# Antibody Fv variants against a Streptomyces peptidoglycan binding-like domain

Target sequence: MSSAAGPVSGARVLSTGSHGGQVKDLQRRLTQINLYTGPTDGRYSTDVADAVHRYQAARGIDEDAGVYGPETRAALESETRRG

Starting Fv: VH: QVQLQQWGAGLLKPSETLSLTCAVYGGSLSGHGWSWIRQPPGKGLEWIGEIYSSGRAYYNPSLKSRVTMSVDTSKNQFSLKVSSVTAADTAVYFCARRMGVRIKGLVWGKGTTVTVSS VL: QSVLTQPPSASGTPGQRVSISCSGSSSNVGFTGVWWYQQLPGTAPKLLIFLNNQRPSGVPDRFSGSKSGTSASLAISGLRSEDEADYYCAAYDISTGALVFGTGTKVTVL

This is the structural model for those sequences.
Amino acid sequence: MSSAAGPVSGARVLSTGSHGGQVKDLQRRLTQINLYTGPTDGRYSTDVADAVHRYQAARGIDEDAGVYGPETRAALESETRRG
Amino acid sequence: QVQLQQWGAGLLKPSETLSLTCAVYGGSLSGHGWSWIRQPPGKGLEWIGEIYSSGRAYYNPSLKSRVTMSVDTSKNQFSLKVSSVTAADTAVYFCARRMGVRIKGLVWGKGTTVTVSS
Amino acid sequence: QSVLTQPPSASGTPGQRVSISCSGSSSNVGFTGVWWYQQLPGTAPKLLIFLNNQRPSGVPDRFSGSKSGTSASLAISGLRSEDEADYYCAAYDISTGALVFGTGTKVTVL
Repeated sequence: MSSAAGPVSGARVLSTGSHGGQVKDLQRRLTQINLYTGPTDGRYSTDVADAVHRYQAARGIDEDAGVYGPETRAALESETRRG
Repeated sequence: QVQLQQWGAGLLKPSETLSLTCAVYGGSLSGHGWSWIRQPPGKGLEWIGEIYSSGRAYYNPSLKSRVTMSVDTSKNQFSLKVSSVTAADTAVYFCARRMGVRIKGLVWGKGTTVTVSS
Repeated sequence: QSVLTQPPSASGTPGQRVSISCSGSSSNVGFTGVWWYQQLPGTAPKLLIFLNNQRPSGVPDRFSGSKSGTSASLAISGLRSEDEADYYCAAYDISTGALVFGTGTKVTVL
């Protein structure tokens, strides 16, 4: 498969209990906008859930509070950079 | 289409606990913030707080010590309690759904008038 | 700032443009989206503007919103008698996660 068929985003819905590299990316993005002050440890804690909820409230996003779904991801990625 | 119905006792004596309930029809509690907002007679709007289906709640700091919100997901309802009421808690109380990015319209309850008397 | 500041009143004659300011801080208006509500006497508030400048379906285009820095503005062009109401701005405060309403502006149509 050529690079022109670049992957569709494998982005998952993240929530309390999620872990790994996507959670680290989320934590870094929330830190860029001063919503998260905890470690970038790749663990989706209640502090991460609170930060996601505050972001959703700030942008009027109508997804499950504290759950990092497709609308929340699209909005956050549009205004932050990969860290 | 989401509709909200709210109820609770509208006349209280000082020191009692205000208890209001809001039922959600035509939609689920999950995926949204569910708010209580009040308006004293002749005055502006005051946000009391909001709650999510997880039970996670956020409160107005000025009211936090006296306010508790809860959800009952089996009944698709959310509730407000305000303890130790005084005349200052006299207001119309609204429940509402928080608007999202893809706005279909704001949904408010019709309001419950609460009067605290002696 | 724990409250958003609005002028207590504004007035105009039919056909005029009326603007209402909403002053906040870096943790609310300066960061988050601004919502505007219209409240007719004896009724629940109605959303006019969300995310600074967007109108829900059914809101006439003579209502418009803008934001600059820590201030937001609602404009009513072509003022009509049915626009006589109280108007509130609102924004989430990112430091608390709380929604903060403005002090309210009574618009009078002369």

The target comes from a peptidoglycan binding-like domain-containing protein of an unclassified Streptomyces. Every structure and binding outcome described here is computed, and none is measured. Numbering is sequential along each chain. Antibody residues carry the label VH or VL, and unlabelled residues belong to the target.

The site centres on a helix bearing D50, H53, R54 and Q56 to R59, followed by a loop from G60 to A65 that includes the acidic run D62, E63 and D64. I33, L35, E71 and A75 lie alongside. In the starting Fv, CDR-H2 faces D50 and H53, CDR-H1 meets the acidic run, and CDR-H3 reaches A57, G60 and E71. VL covers the end of the helix and the hydrophobic pair I33 and L35. Each step modifies, and is compared with, the working design, meaning the best variant so far.

## Step 1: VH S30->E/Y58->D

With VH S30->E/Y58->D, the Fv is predicted to bind far worse, and the starting design stays. VH S30 only grazes D64, whereas VH Y58 hydrogen-bonds to D50 and rests against D50 and H53. The variant cannot be placed reliably on the target, so its contacts are unknown. Loss of the ring and the arrival of acids near target aspartates are both plausible causes.

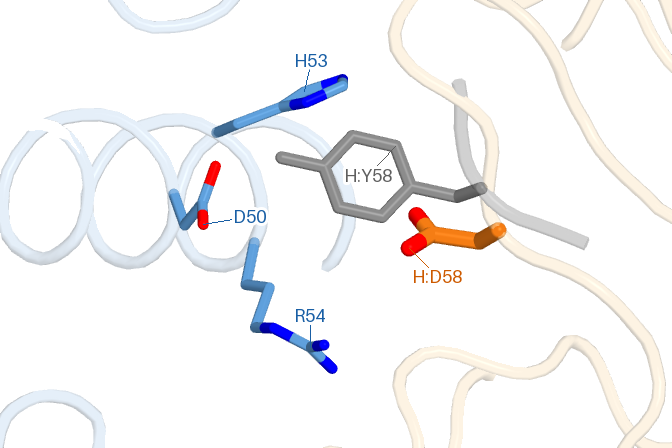
VH Y58->D is shown with the old side chain in gray, the new one in orange, and target D50, H53 and R54 in blue. In every panel, a dashed line is a polar contact in that particular model; some don't hold up in repeat predictions, and the text doesn't count them.

## Step 2: VH R98->H

VH R98->H leaves predicted affinity about the same and is not kept. The CDR-H3 arginine lies against A57, while histidine finds no consistent partner. The pose shifts: VH R56 gains a salt bridge to D47, VH Y58 meets R54, VL I94 moves from L35 to I33, and VL L51 leaves R59. These changes may offset one another.

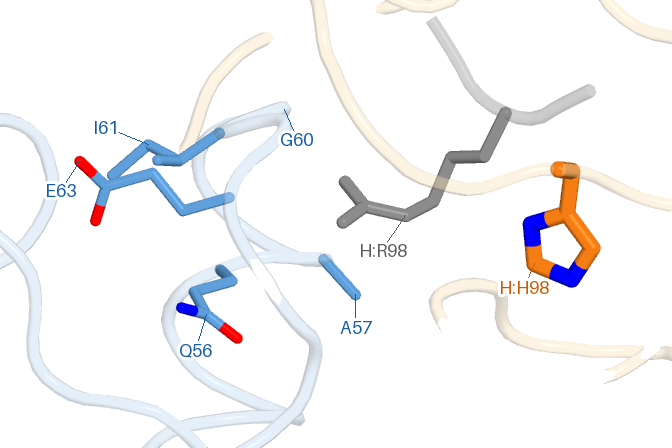
VH R98->H is shown with target Q56, A57, G60, I61 and E63.

## Step 3: VH V101->R

VH V101->R gives a predicted gain and enters the working design. Valine touches G60 and forms a backbone-to-backbone hydrogen bond with it. Arginine preserves that bond, lies along R59 and hydrogen-bonds to its backbone, while its own backbone bonds to D62. Elsewhere, the VL S95 backbone gains a bond to R54, and VH R56 and VH Y58 lose contacts with D50. A long hydrogen-bond donor probably suits the end of the helix, where backbone carbonyls tend to be exposed.

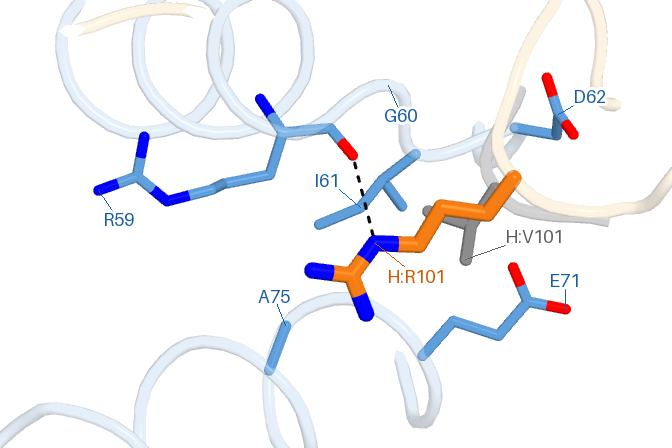
VH V101->R is shown with target R59 to D62, E71 and A75.

## Step 4: VH G100->N/R101->H

Predicted affinity decreases with VH G100->N/R101->H, and the pair is dropped. The backbone of VH G100 bonds to D62, but asparagine merely brushes H53. In a shifted pose, VH H101 gives up R59 and G60, settles against D62 and A65, and bonds to the E63 backbone. Leaving the helix end may explain the loss, although neither substitution is tested alone.

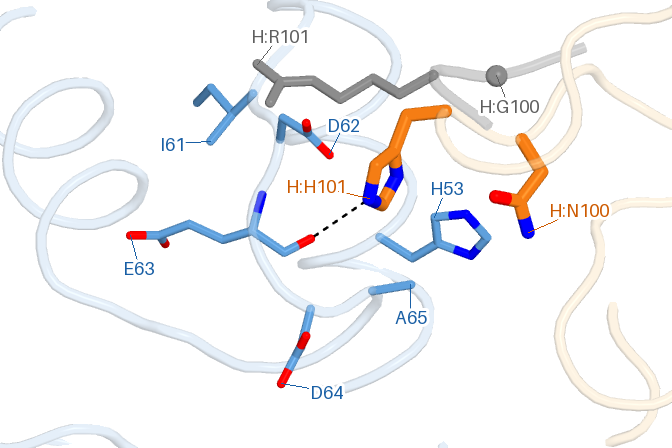
VH G100->N/R101->H is shown with target H53 and I61 to A65, with the old binder laid onto the new pose.

## Step 5: VL L99->Y

VL L99->Y is predicted to boost binding and is carried forward. Leucine at this CDR-L3 position has no stable contact, and tyrosine just reaches A57. VL Y92 now meets R54 and VH R102 meets D62, while backbone bonds from VH G31 to D64 and from VL S95 to R54 disappear. The larger ring may fill space beside the helix, but so light a contact explains the gain only in part.

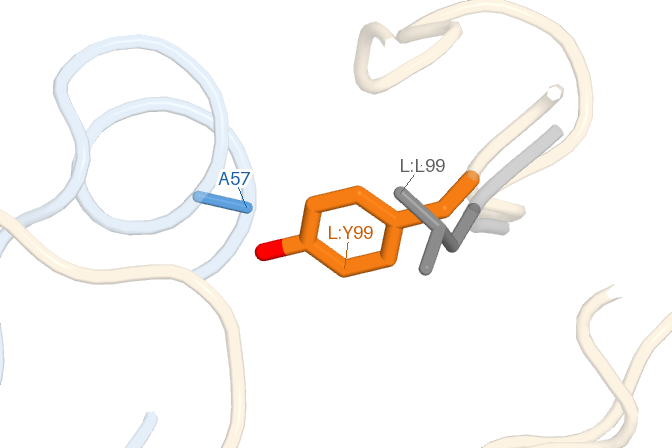
VL L99->Y is shown with target A57.

## Step 6: VH R102->V

The predicted effect of VH R102->V is negative, so arginine stays. It forms a salt bridge with E71, leans on D62 and bonds to D62 through its backbone. Valine keeps none of this. New contacts from VH H32 to D62 and from VL W35 to G60 apparently fail to compensate, suggesting that this acidic surface favors a long, positive side chain.

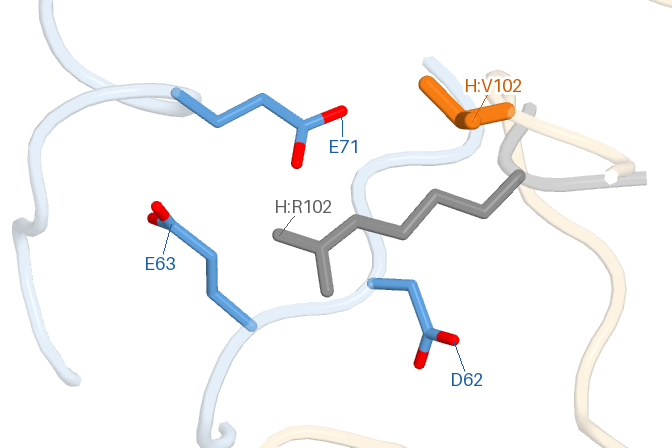
VH R102->V is shown with target D62, E63 and E71.

## Step 7: VH R101->K/VL I94->L

VH R101->K/VL I94->L brings a predicted loss and is set aside. Lysine loses the arginine's hydrogen bonds to R59, G60 and D62 and only skims E71. VL L94 still touches L35 but lacks the backbone bond that isoleucine makes to R54. Positive charge alone seems unable to reproduce the arginine's contacts, though the VL substitution may share the cost.

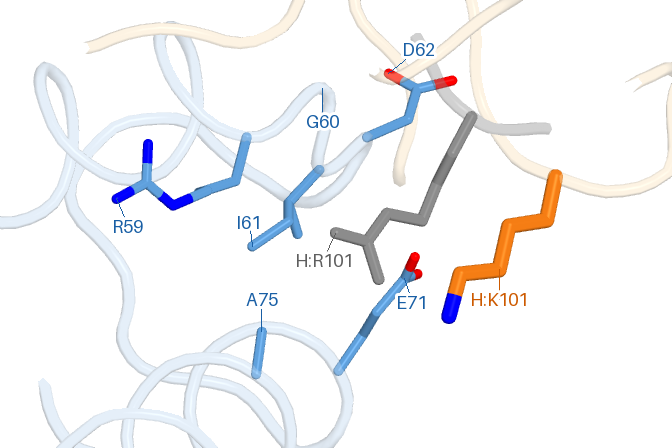
VH R101->K is shown with target R59 to D62, E71 and A75.

## Step 8: VH Y52->Q/R98->N

VH Y52->Q/R98->N is predicted to diminish binding sharply and is rejected. Glutamine retains the tyrosine's contact with A65, while asparagine loses the hydrogen bond that VH R98 now makes to the I61 backbone. These contacts do not readily account for so large a drop. Histidine is tolerated at VH 98 in step 2, but in a different background, so the cause remains unassigned.

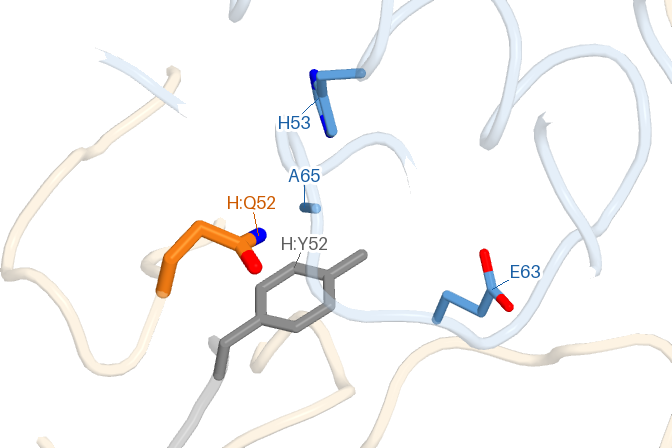
VH Y52->Q is shown with target H53, E63 and A65.

## Step 9: VL T96->L

The predicted effect of VL T96->L is neutral, and the working design keeps threonine. Both side chains make only glancing contact with R54. The position appears too peripheral for added hydrophobic surface to help.

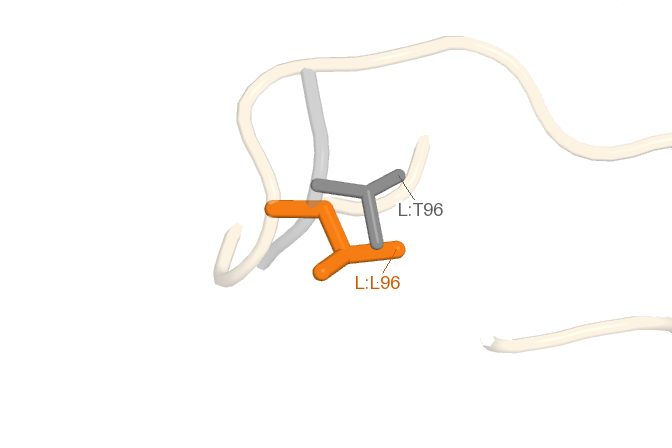
VL T96->L is shown with no target residue close enough to be drawn.

## Step 10: VL G33->L/D93->L

A large predicted loss follows VL G33->L/D93->L, and neither substitution is kept. VL G33 forms a backbone-to-backbone hydrogen bond with A58, which leucine trades for contact with R59. VH R101 also loses its bond to the R59 backbone and its close fit against G60. A bulky hydrophobic residue may crowd the helix end. VL 93 has no lasting target contact in either form, but could affect the shape of CDR-L3.

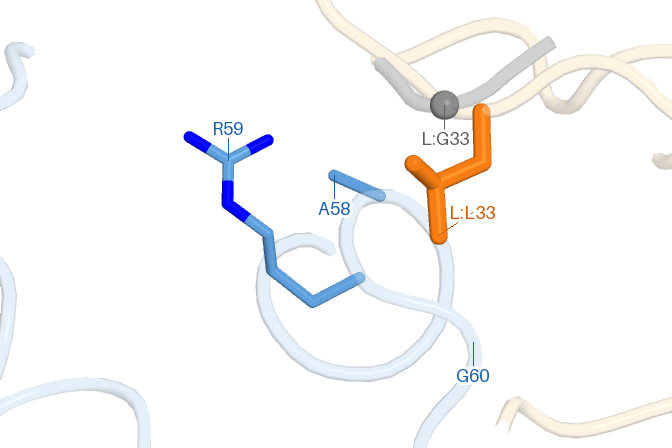
VL G33->L is shown with target A58, R59 and G60.

## Step 11: VL L51->I/G97->R

Predicted binding is essentially unchanged by VL L51->I/G97->R, which is not adopted. Isoleucine contacts R59 as leucine does. Where VL G97 scarcely reaches R54, arginine lies against it and forms a salt bridge with D50. Repulsion between the neighboring arginines may cancel the benefit of that bridge, and CDR-H3 also loses contacts with D62.

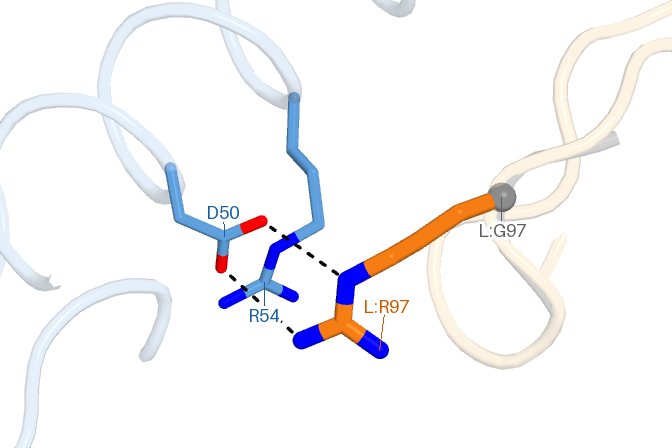
VL G97->R is shown with target D50 and R54.

## Step 12: VL F31->S/T96->E

Predicted affinity decreases steeply with VL F31->S/T96->E, so the working design stands. VL F31 sits against L35 and A58, and serine retains only the backbone bond to R59. VL E96 loses the threonine's faint contact with R54 and forms no salt bridge in its place. Uncovering the hydrophobic patch is a likely cause, although the glutamate may contribute.

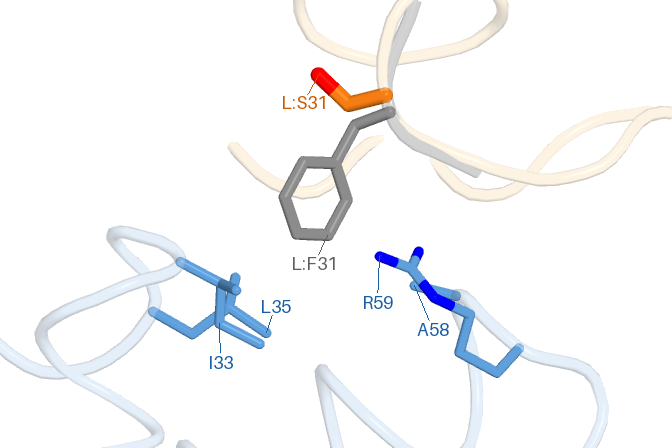
VL F31->S is shown with target I33, L35, A58 and R59.

## Step 13: VL T32->S/G33->D

The VL T32->S/G33->D variant is predicted to bind better and becomes the working design. Local contacts are unchanged: serine still touches A58, and aspartate preserves the backbone bond to it that leucine loses in step 10. Farther away, VH R97 gains a salt bridge to D62, replacing contacts from VH R101 and VH R102. VL W35 meets G60, and VL Y99 hydrogen-bonds to the A57 backbone. The benefit seems indirect, perhaps through better seating of neighboring loops, and cannot be credited to either substitution alone.

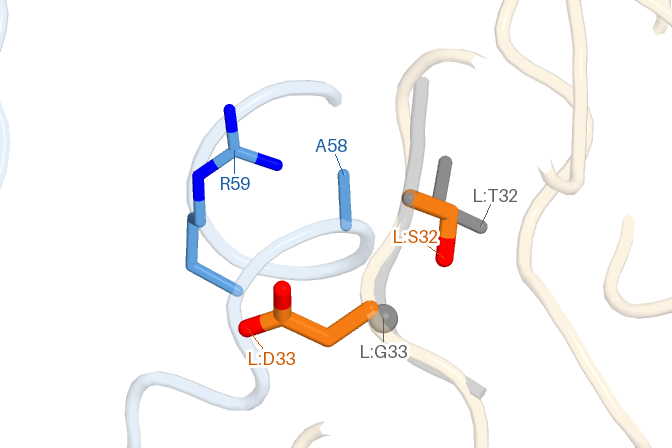
VL T32->S/G33->D is shown with target A58 and R59.

## Step 14: VL S32->F

VL S32->F has a strongly negative predicted effect and is discarded. Serine touches only A58, whereas phenylalanine spreads across L35, A58 and R59. However, VL F31 loses L35 and A58, and VL D33 exchanges its backbone bond to A58 for a salt bridge with R59. The new ring appears to compete with its neighbor for the same surface and disturb CDR-L1.

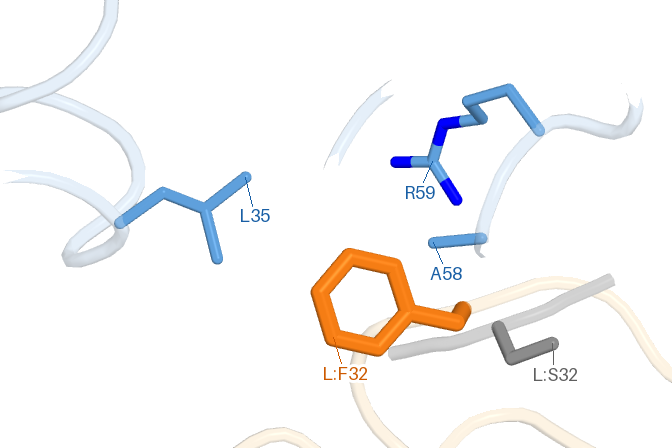
VL S32->F is shown with target L35, A58 and R59.

## Step 15: VL Y99->M

VL Y99->M is predicted to diminish binding, and tyrosine is retained. The ring rests on A57 and hydrogen-bonds to its backbone, while methionine makes no persistent contact. The salt bridge from VH R97 to D62 also disappears. Together with step 5, this suggests that the position rewards a reach and a hydroxyl that leucine and methionine lack.

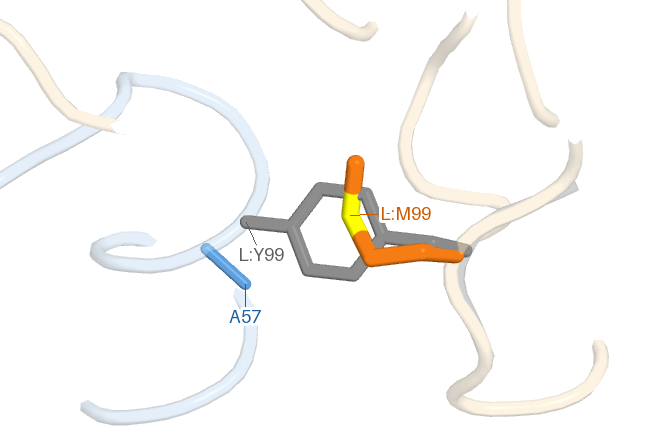
VL Y99->M is shown with target A57.

## Step 16: VH G31->K

Predicted affinity holds level with VH G31->K, so glycine remains. Both residues sit at the fringe of D62, E63 and D64, and lysine forms no salt bridge despite its complementary charge. VH H32 gains contact with D62, including a hydrogen bond, without evident benefit.

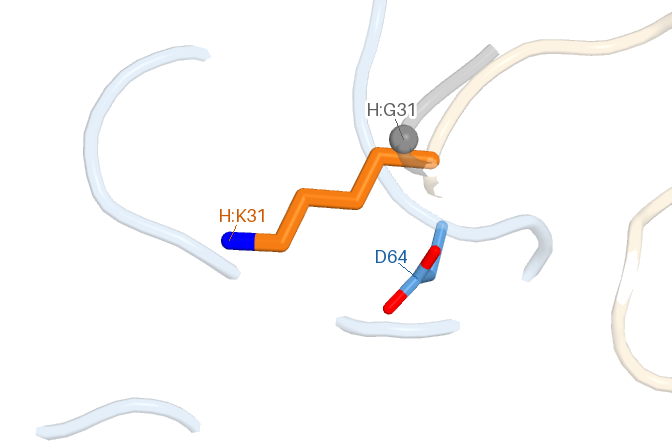
VH G31->K is shown with target D64.

## The final design: VH V101->R/VL T32->S/VL G33->D/VL L99->Y

The best design overall is the one from step 13, which also carries the substitutions of steps 3 and 5. It is predicted to bind far better than the starting Fv, and its interface is modelled with confidence.

Final Fv: VH: QVQLQQWGAGLLKPSETLSLTCAVYGGSLSGHGWSWIRQPPGKGLEWIGEIYSSGRAYYNPSLKSRVTMSVDTSKNQFSLKVSSVTAADTAVYFCARRMGRRIKGLVWGKGTTVTVSS VL: QSVLTQPPSASGTPGQRVSISCSGSSSNVGFSDVWWYQQLPGTAPKLLIFLNNQRPSGVPDRFSGSKSGTSASLAISGLRSEDEADYYCAAYDISTGAYVFGTGTKVTVL

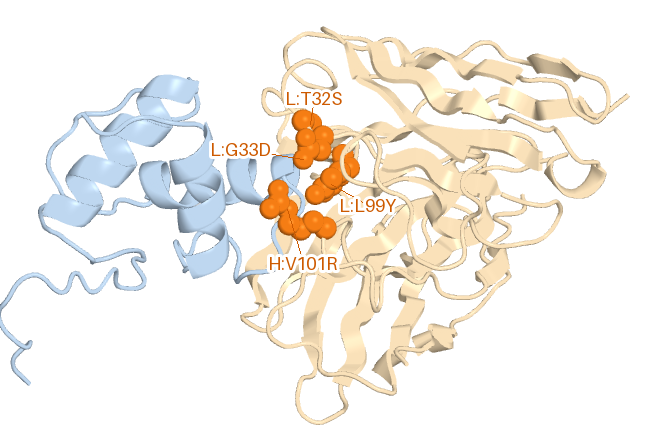
The final complex is shown with the target in pale blue, the binder in pale orange, and the side chains that differ from the start as orange spheres.

## What the target wants from a binder

The predictions favor a binder that hydrogen-bonds to the target backbone from A57 to I61, where the helix gives way to the loop. Arginine at VH 101 and tyrosine at VL 99 have the clearest support, with VH R98 and the backbone of VL 33 completing the arrangement. On the acidic side, the models favor arginine at VH 102, which pairs with E71, while VH R97 pairs with D62.

On the hydrophobic side, the preferred design places the ring of VL F31 over I33, L35 and A58, supported by VL I94 and followed by the compact pair VL S32 and VL D33. It also retains VH Y52 and VH Y58 near H53 and A65. The evidence for these residues comes largely from paired substitutions and is less certain.

The predictions disfavor bulky hydrophobic residues at VL 32 and probably VL 33, as well as variants that replace interface aromatics with smaller polar residues or bring acids toward D50 and D64. Extra positive charge or hydrophobic surface at the rim, as at VH 31, VL 96 and VL 97, brings no predicted gain.